# Designing a minibinder for a Lactococcus DUF218 protein

A tyrosine stands out among the largely hydrophobic helical residues of this site on a DUF218 domain-containing protein from Lactococcus. Its ring offers a packing surface, and its hydroxyl can form hydrogen bonds.

Target sequence: MLTKINDRPQNLVGYDTILVLRSQINGKTLATSYPATVTQNRLDAAIKIAHKNPSSKLIVSGYQGSNEFVREADGMARYLENNGISATRIIKEEKARNTYENLANSKHYFRGKVIVVTSDFHLERSLILAKKQHLRGLTGYAAPTTIKQPFLYTGYYGHEVLGLARALILGK

Starting binder, 79 residues: MRDILEVFELVKKFGPSIPLEDLQILANRVKKALELYSKYGPGGPIDLSKLKKFDWNSREDLEKAFEFMEREFRKWLSS

The predicted pose of the binder on its target:
């Protein structure tokens, strides 16, 4: 099984804040931007949760990486708006360069019950980093990955293990 | 696959300075990565059944578990 079933709550109602962690935005301008498949999977899961929690705010978090022409938070927000999420519900966190910073910068916007949405292969590391920052009471939601080649998924997982090892051993 | 080899190198290089809790986290994640490679990778299975003989609450046993996993993974890469 490519996803962790236990990383999704059965009841998606009662959340006040939905945090979507940074991921790749493609395209050379905001107007032509579109999420990479993994990013779209995260955003689609967040939209589902947002519709079940009409009063919730969505935090989209991510800077413009060296291989991007658009800030991730801007592209993610555009995708949410194009899919029926009012701009007034969207909070853009535009500075985070990695998962640690996604959490550290976004916590200032947390209200009530918080659900953190990220890719299934990434969720475990995200929750470990939250614990290292003493963030408590966060619920994780593992967005399913729709990549058709299962071995490509194992590559993502292996890369996440290295990222975690560097964070724990080297402090980054 | 080179990512996991680099994990093994980091653990060996910094081993004594890595807190036990962090070694436990990394051992579990490496085990799962190898299980995924065994199931979905281009090679044959990786036999990790002997890992159950190690006490994951013991630093000495965790270090042996890392050595075992590296040995099996390198065998798998060579097959």
């Amino acid at each position: 099984m490519l996803t962790k079933i236990n990383d999704r709550p059965q009841n998606l109602v009662g959340y006040d804040t939905i945090l979507v962690l940074r991921s790749q935005i493609n395209g050379k301008t905001l107007a032509t931007s579109y999420p990479a498949t993994v990013t779209q999977n995260r955003l689609d899961a967040a939209i589902k949760i947002a519709h079940k929690n009409p009063s919730s705010k969505l935090i989209v978090s991510g800077y413009q990486g060296s291989n991007e022409f658009v800030r991730e938070a801007d592209g993610m927000a555009r995708y949410l708006e194009n899919n029926g999420i009012s701009a007034t519900r969207i909070i853009k966190e535009e500075k985070a360069r990695n998962t640690y910073e996604n959490l550290a910068n976004s916590k200032h916007y947390f209200r009530g019950k918080v659900i953190v949405v990220t890719s299934d292969f990434h969720l475990e590391r995200s929750l470990i980093l939250a614990k290292k920052q003493h963030l408590r009471g966060l619920t994780g939601y593992a967005a399913p990955t729709t990549i058709k080649q299962p071995f490509l998924y194992t590559g993502y997982y292996g890369h996440e293990v290295l990222g975690l090892a560097r964070a724990l051993i080297l402090g980054k | 696959m080179r990512d996991i080899l680099e994990v093994f190198e980091l653990v060996k290089k910094f081993g004594p300075s890595i807190p036990l809790e962090d070694l436990q986290i990394l051992a579990n994640r490496v085990k799962k990565a190898l299980e995924l490679y065994s199931k979905y990778g281009p090679g044959g299975p990786i036999d990790l059944s002997k890992l159950k003989k190690f006490d994951w609450n013991s630093r000495e046993d965790l270090e042996k578990a890392f050595e075992f996993m590296e040995r099996e993974f390198r065998k798998w890469l060579s097959s």

The binder's first helix lies along target His159 and Leu162, while its second crosses that tyrosine, Tyr157. Each step makes replacements in the template, the best design so far, and is judged against it. Every structure and outcome here is computed, not measured.

## M1Y + D3A + F14L + Y37M

What follows from replacing these interface residues together?

Result: The combination is predicted to destabilize the complex severely and is dropped. In the template, binder Met1, Phe14 and Tyr37 touch target Phe151, Ile169 and Thr154 respectively, among other contacts. Binder Asp3 hydrogen-bonds to target His159, which alanine's side chain cannot do. The variant has no reliable pose, so the cause stays unresolved.

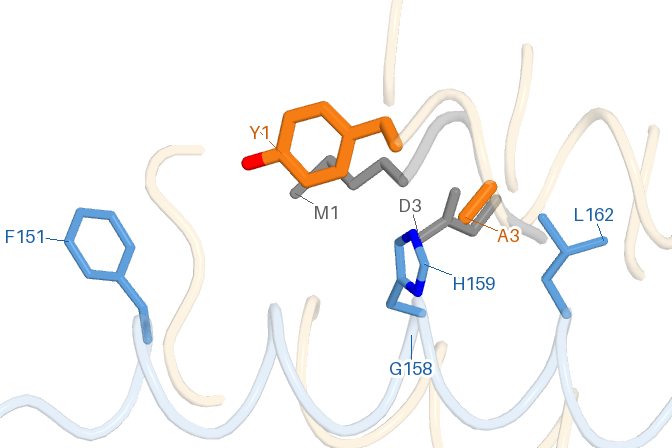
D3A and M1Y near target Phe151 and His159, with old side chains gray, new ones orange and target residues blue. Only one of the repeated predictions is pictured each time, with dashes for its possible hydrogen bonds; the text follows the consensus of the predictions, so the two can differ.

## R29N

How does asparagine compare with arginine in the second helix?

Result: It is computed to be favorable and enters the template. Binder Asn29 gives up arginine's salt bridge with target Glu124, but still hydrogen-bonds to Tyr157 and touches Val161 and Leu164. A smaller, uncharged side chain may suit this partly hydrophobic spot better.

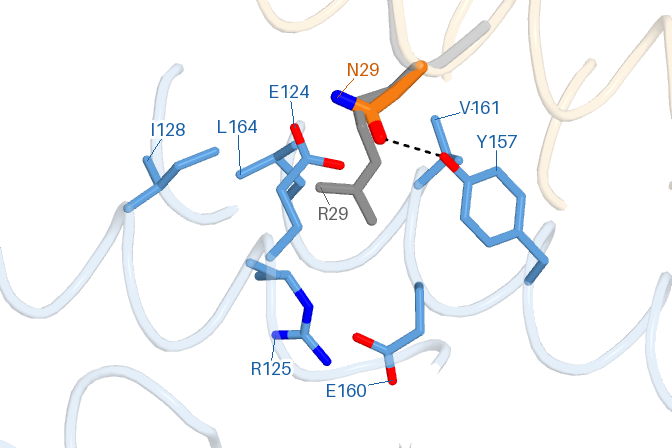
R29N among target Glu124, Tyr157, Val161 and Leu164.

## E6D + Y40W + P42N

What do a shorter acid, a larger ring and a polar loop residue do?

Result: The predicted effect is neutral, and the template stays. Binder Trp40 reaches beyond target Pro150 to Tyr153 and Thr154. Meanwhile, binder position 6 loses its salt bridge to target Arg166, and position 42 leaves target Phe151. Gains and losses may cancel.

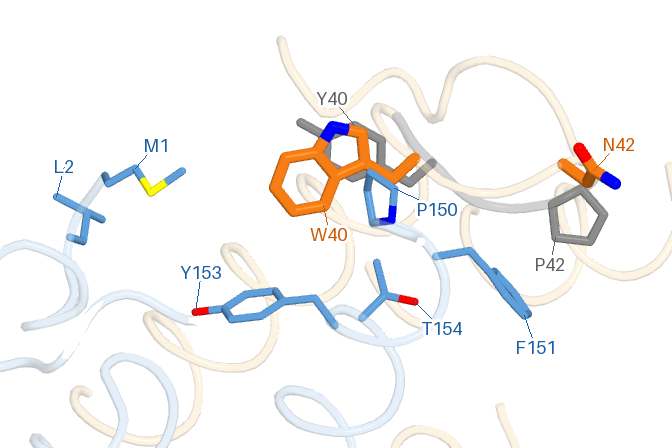
Y40W and P42N near target Pro150, Phe151, Tyr153 and Thr154.

## L10M

Does methionine differ from leucine in the first helix?

Result: Computed stability is essentially unchanged, so leucine remains. Flexible binder Met10 rests against target Ala165, Arg166, Ile169 and Leu170, which leucine only grazes. Closer contact alone brings no evident benefit.

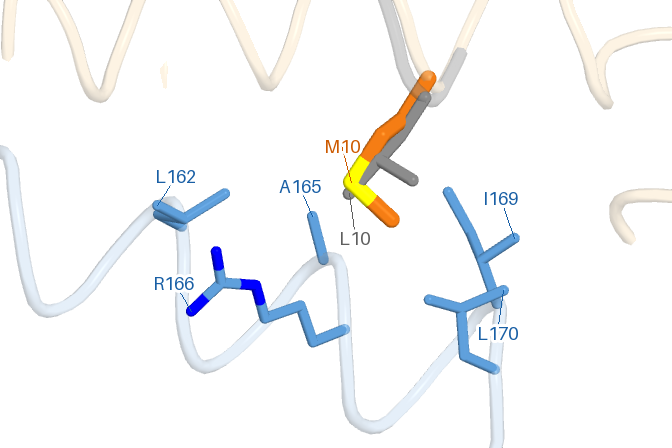
L10M beside target Ala165, Arg166, Ile169 and Leu170.

## D3E + L26I + P42K + E67D

How do conservative swaps fare alongside a loop lysine?

Result: They are computed to be neutral and are not kept. Binder Glu3 touches target His159 without aspartate's hydrogen bonding. Binder Ile26 retains target Ala165, Leu168 and Ile169 but loses Leu164. Binder Lys42 lacks proline's contact with target Phe151, and position 67 makes no lasting contact either way.

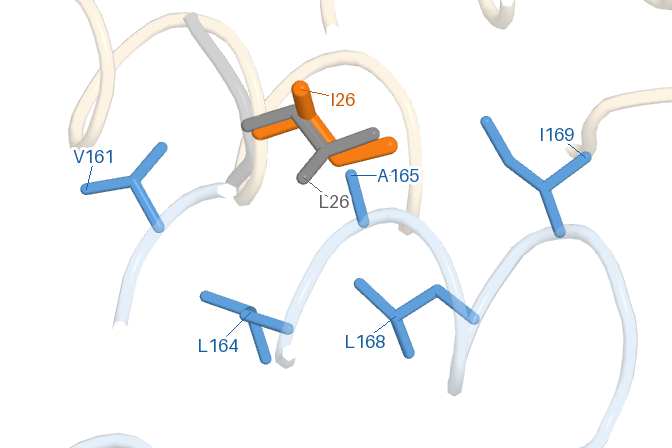
L26I facing target Leu164, Ala165, Leu168 and Ile169.

## D3R + E6D + L26E

What happens when the interface's charges are rearranged?

Result: The set is computed to be highly unfavorable and is discarded, with no dependable pose. Binder Arg3 reverses the charge that faced target His159, and Glu26 puts an acid where leucine met target Leu164 and Leu168. Either seems likelier to matter than E6D, which was tolerated earlier.

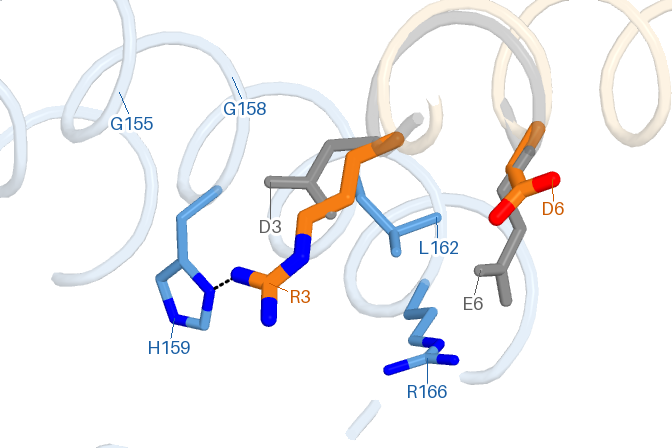
D3R and E6D near target His159, Leu162 and Arg166.

## L10M + V30T + K53G

How does methionine fare in different company?

Result: This trio is predicted to stabilize the complex and is carried forward. Binder Met10 again meets target Ala165, Arg166, Ile169 and Leu170. Binder Thr30, like valine, only brushes target Val161, and position 53 has no persistent target contact. Since L10M alone was neutral, the contacts leave the gain unexplained.

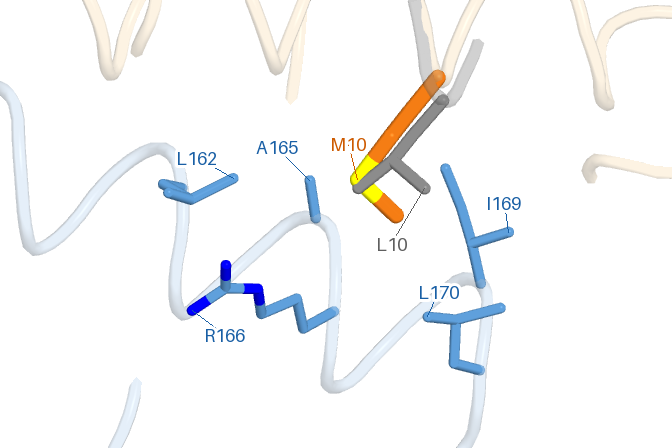
L10M near target Leu162, Ala165, Ile169 and Leu170.

## L26F

What does an aromatic ring do at binder position 26?

Result: It is predicted to destabilize the complex greatly, so leucine stays. Phenylalanine touches the same target residues: Leu164, Ala165, Leu168 and Ile169. The contacts do not explain the drop, though the rigid ring may crowd a space that accepts leucine or isoleucine.

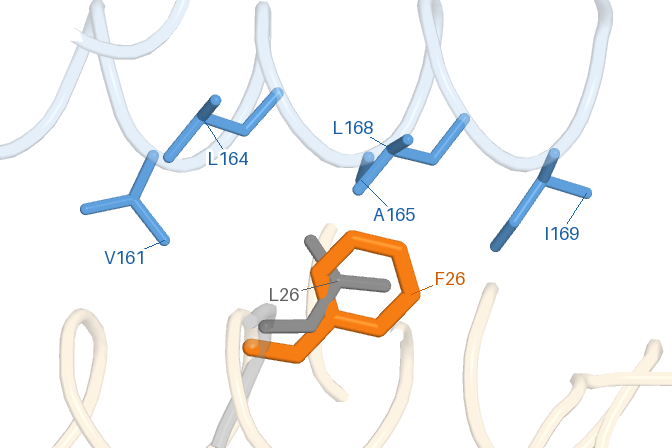
L26F against target Leu164, Ala165, Leu168 and Ile169.

## N28S + L36S + G41V

What comes of two serines and a loop valine?

Result: The computed effect is unfavorable, and the template stands. Binder Ser36 keeps target Thr154 and Tyr157 but loses leucine's contact with Tyr153. Positions 28 and 41 touch only lightly, before and after. Binder Asp3 and Asn29 also lose their hydrogen bonds to target His159 and Tyr157, suggesting a wider disturbance.

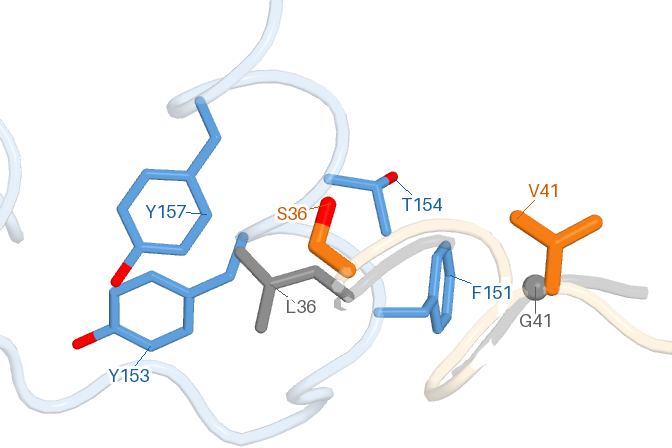
L36S and G41V near target Phe151, Tyr153, Thr154 and Tyr157.

## N29M

How does a nonpolar side chain compare at binder position 29?

Result: No real change in stability is predicted, and asparagine stays. In this template, Asn29 hydrogen-bonds to target Glu124 and Tyr157. Methionine packs against both instead and keeps Val161 and Leu164, so packing apparently can substitute for those bonds.

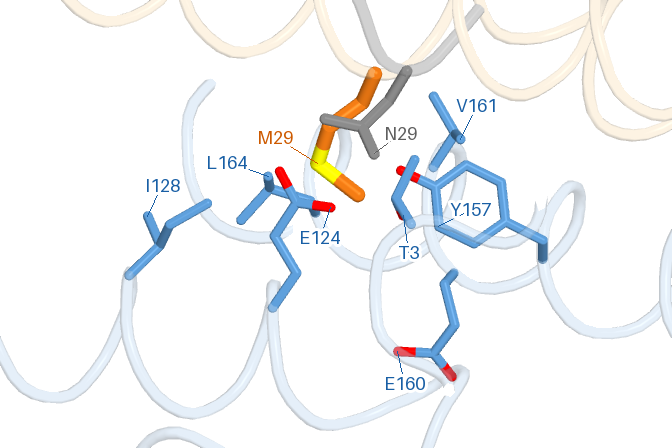
N29M among target Glu124, Tyr157, Val161 and Leu164.

## K32R

Does the type of positive side chain matter here?

Result: The swap is computed to be neutral and is set aside. Binder Arg32 loses lysine's contact with target Thr3 but still lies against Tyr157, whose ring can accommodate either long side chain.

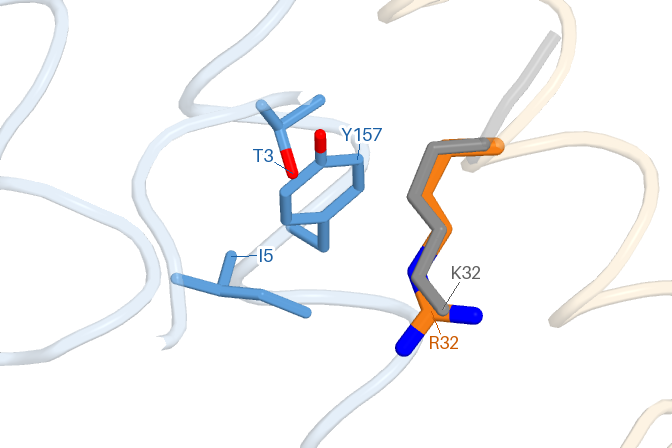
K32R beside target Thr3, Ile5 and Tyr157.

## E6D + V7F + L26I + L36V

What does reshaping both helices do?

Result: Predicted stability stays about level, leaving the template in place. Binder Phe7 adds target Ala165 to valine's contacts, and Val36 preserves leucine's partners. Binder Asp6 loses the bridge to target Arg166, while Ile26 loses target Leu164 and Ala165. These shifts may offset each other.

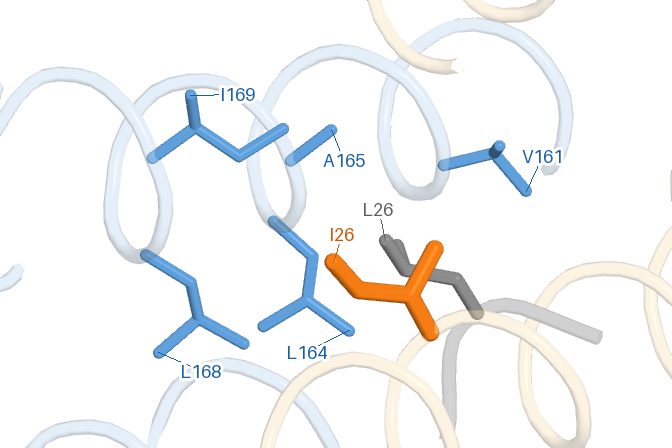
L26I near target Leu164, Ala165, Leu168 and Ile169.

## D3E + E6L + V7A + V11I

How does the first helix respond to this combination?

Result: The set is computed to be favorable and becomes the template. Binder Glu3 hydrogen-bonds to target His159, as aspartate did. Binder Leu6 forgoes the Arg166 salt bridge but keeps target Leu162, plausibly a better partner for a hydrocarbon side chain. Binder Ala7 retains target Val161 and Leu162, while position 11 still has no stable contact. No single replacement can be credited.

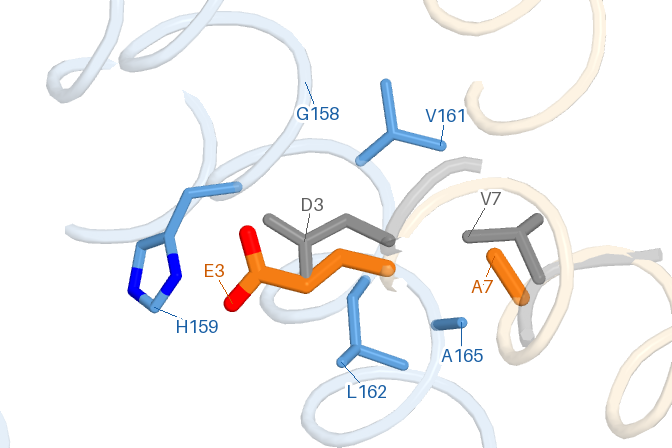
D3E and V7A near target His159, Val161 and Leu162.

## L6W + M10E + N28F

What is the effect of two aromatics and an acid?

Result: Together they are predicted to destabilize the complex and are rejected. Binder Trp6, like leucine, touches only target Leu162. Binder Glu10 merely skims target Ala165, Arg166 and Ile169, perhaps because charge suits methionine's mostly nonpolar patch poorly. Binder Phe28 packs against target Met1, Leu2 and Thr3 but loses asparagine's hydrogen bond to the Leu2 backbone.

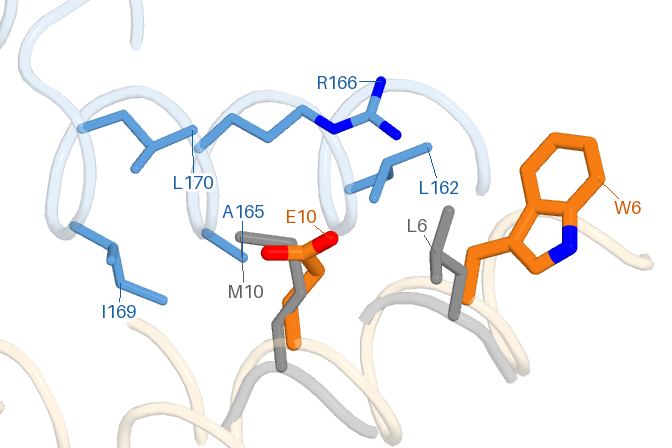
M10E and L6W near target Leu162, Ala165, Arg166 and Ile169.

## I25G

What if binder position 25 has no side chain?

Result: Glycine is computed to be strongly unfavorable, so isoleucine stays. Ile25 rests on target Glu124 and Leu168, whereas glycine loses Leu168 and makes only glancing contacts. Lost packing and glycine's tendency to loosen helices could both contribute.

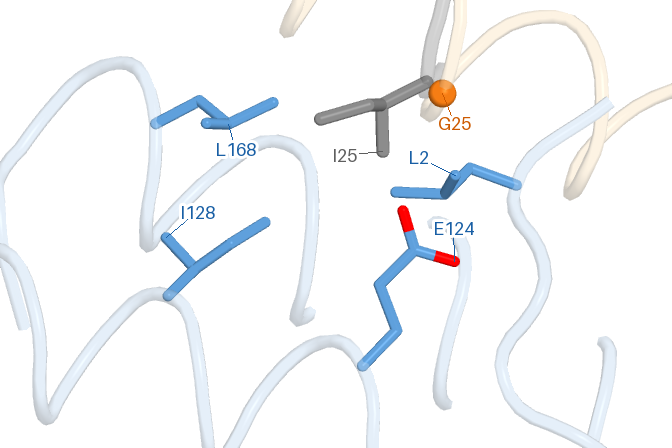
I25G near target Leu2, Glu124, Ile128 and Leu168.

## The resulting design

The best design carries D3E + E6L + V7A + L10M + V11I + R29N + V30T + K53G. It is computed to be far more favorable than the start, with a confidently predicted interface.

Final sequence: MREILLAFEMIKKFGPSIPLEDLQILANNTKKALELYSKYGPGGPIDLSKLKGFDWNSREDLEKAFEFMEREFRKWLSS

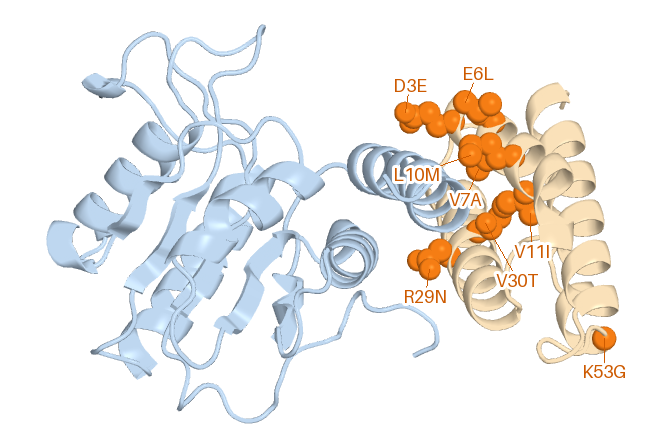
The whole final complex, with the target pale blue, the binder pale orange and side chains that differ from the start as orange spheres.

## What this target wants

The predictions favor hydrophobic coverage of the target surface from Val161 to Leu170, supplied by binder Leu6, Ala7, Met10, Phe14, Ile25 and Leu26. Positions 25 and 26 give the clearest lessons: keep a substantial side chain at 25 and an aliphatic one at 26, avoiding glycine and phenylalanine respectively.

Around target Tyr157, they favor uncharged asparagine or methionine at binder position 29, lysine or arginine at 32, and leucine or valine at 36. An acid at binder position 3 suits target His159. Salt bridges to target Glu124 and Arg166 appear dispensable. Acids at binder positions 10 and 26, serine at 36, and alanine or arginine at 3 also look best avoided, although each was tested only alongside other replacements.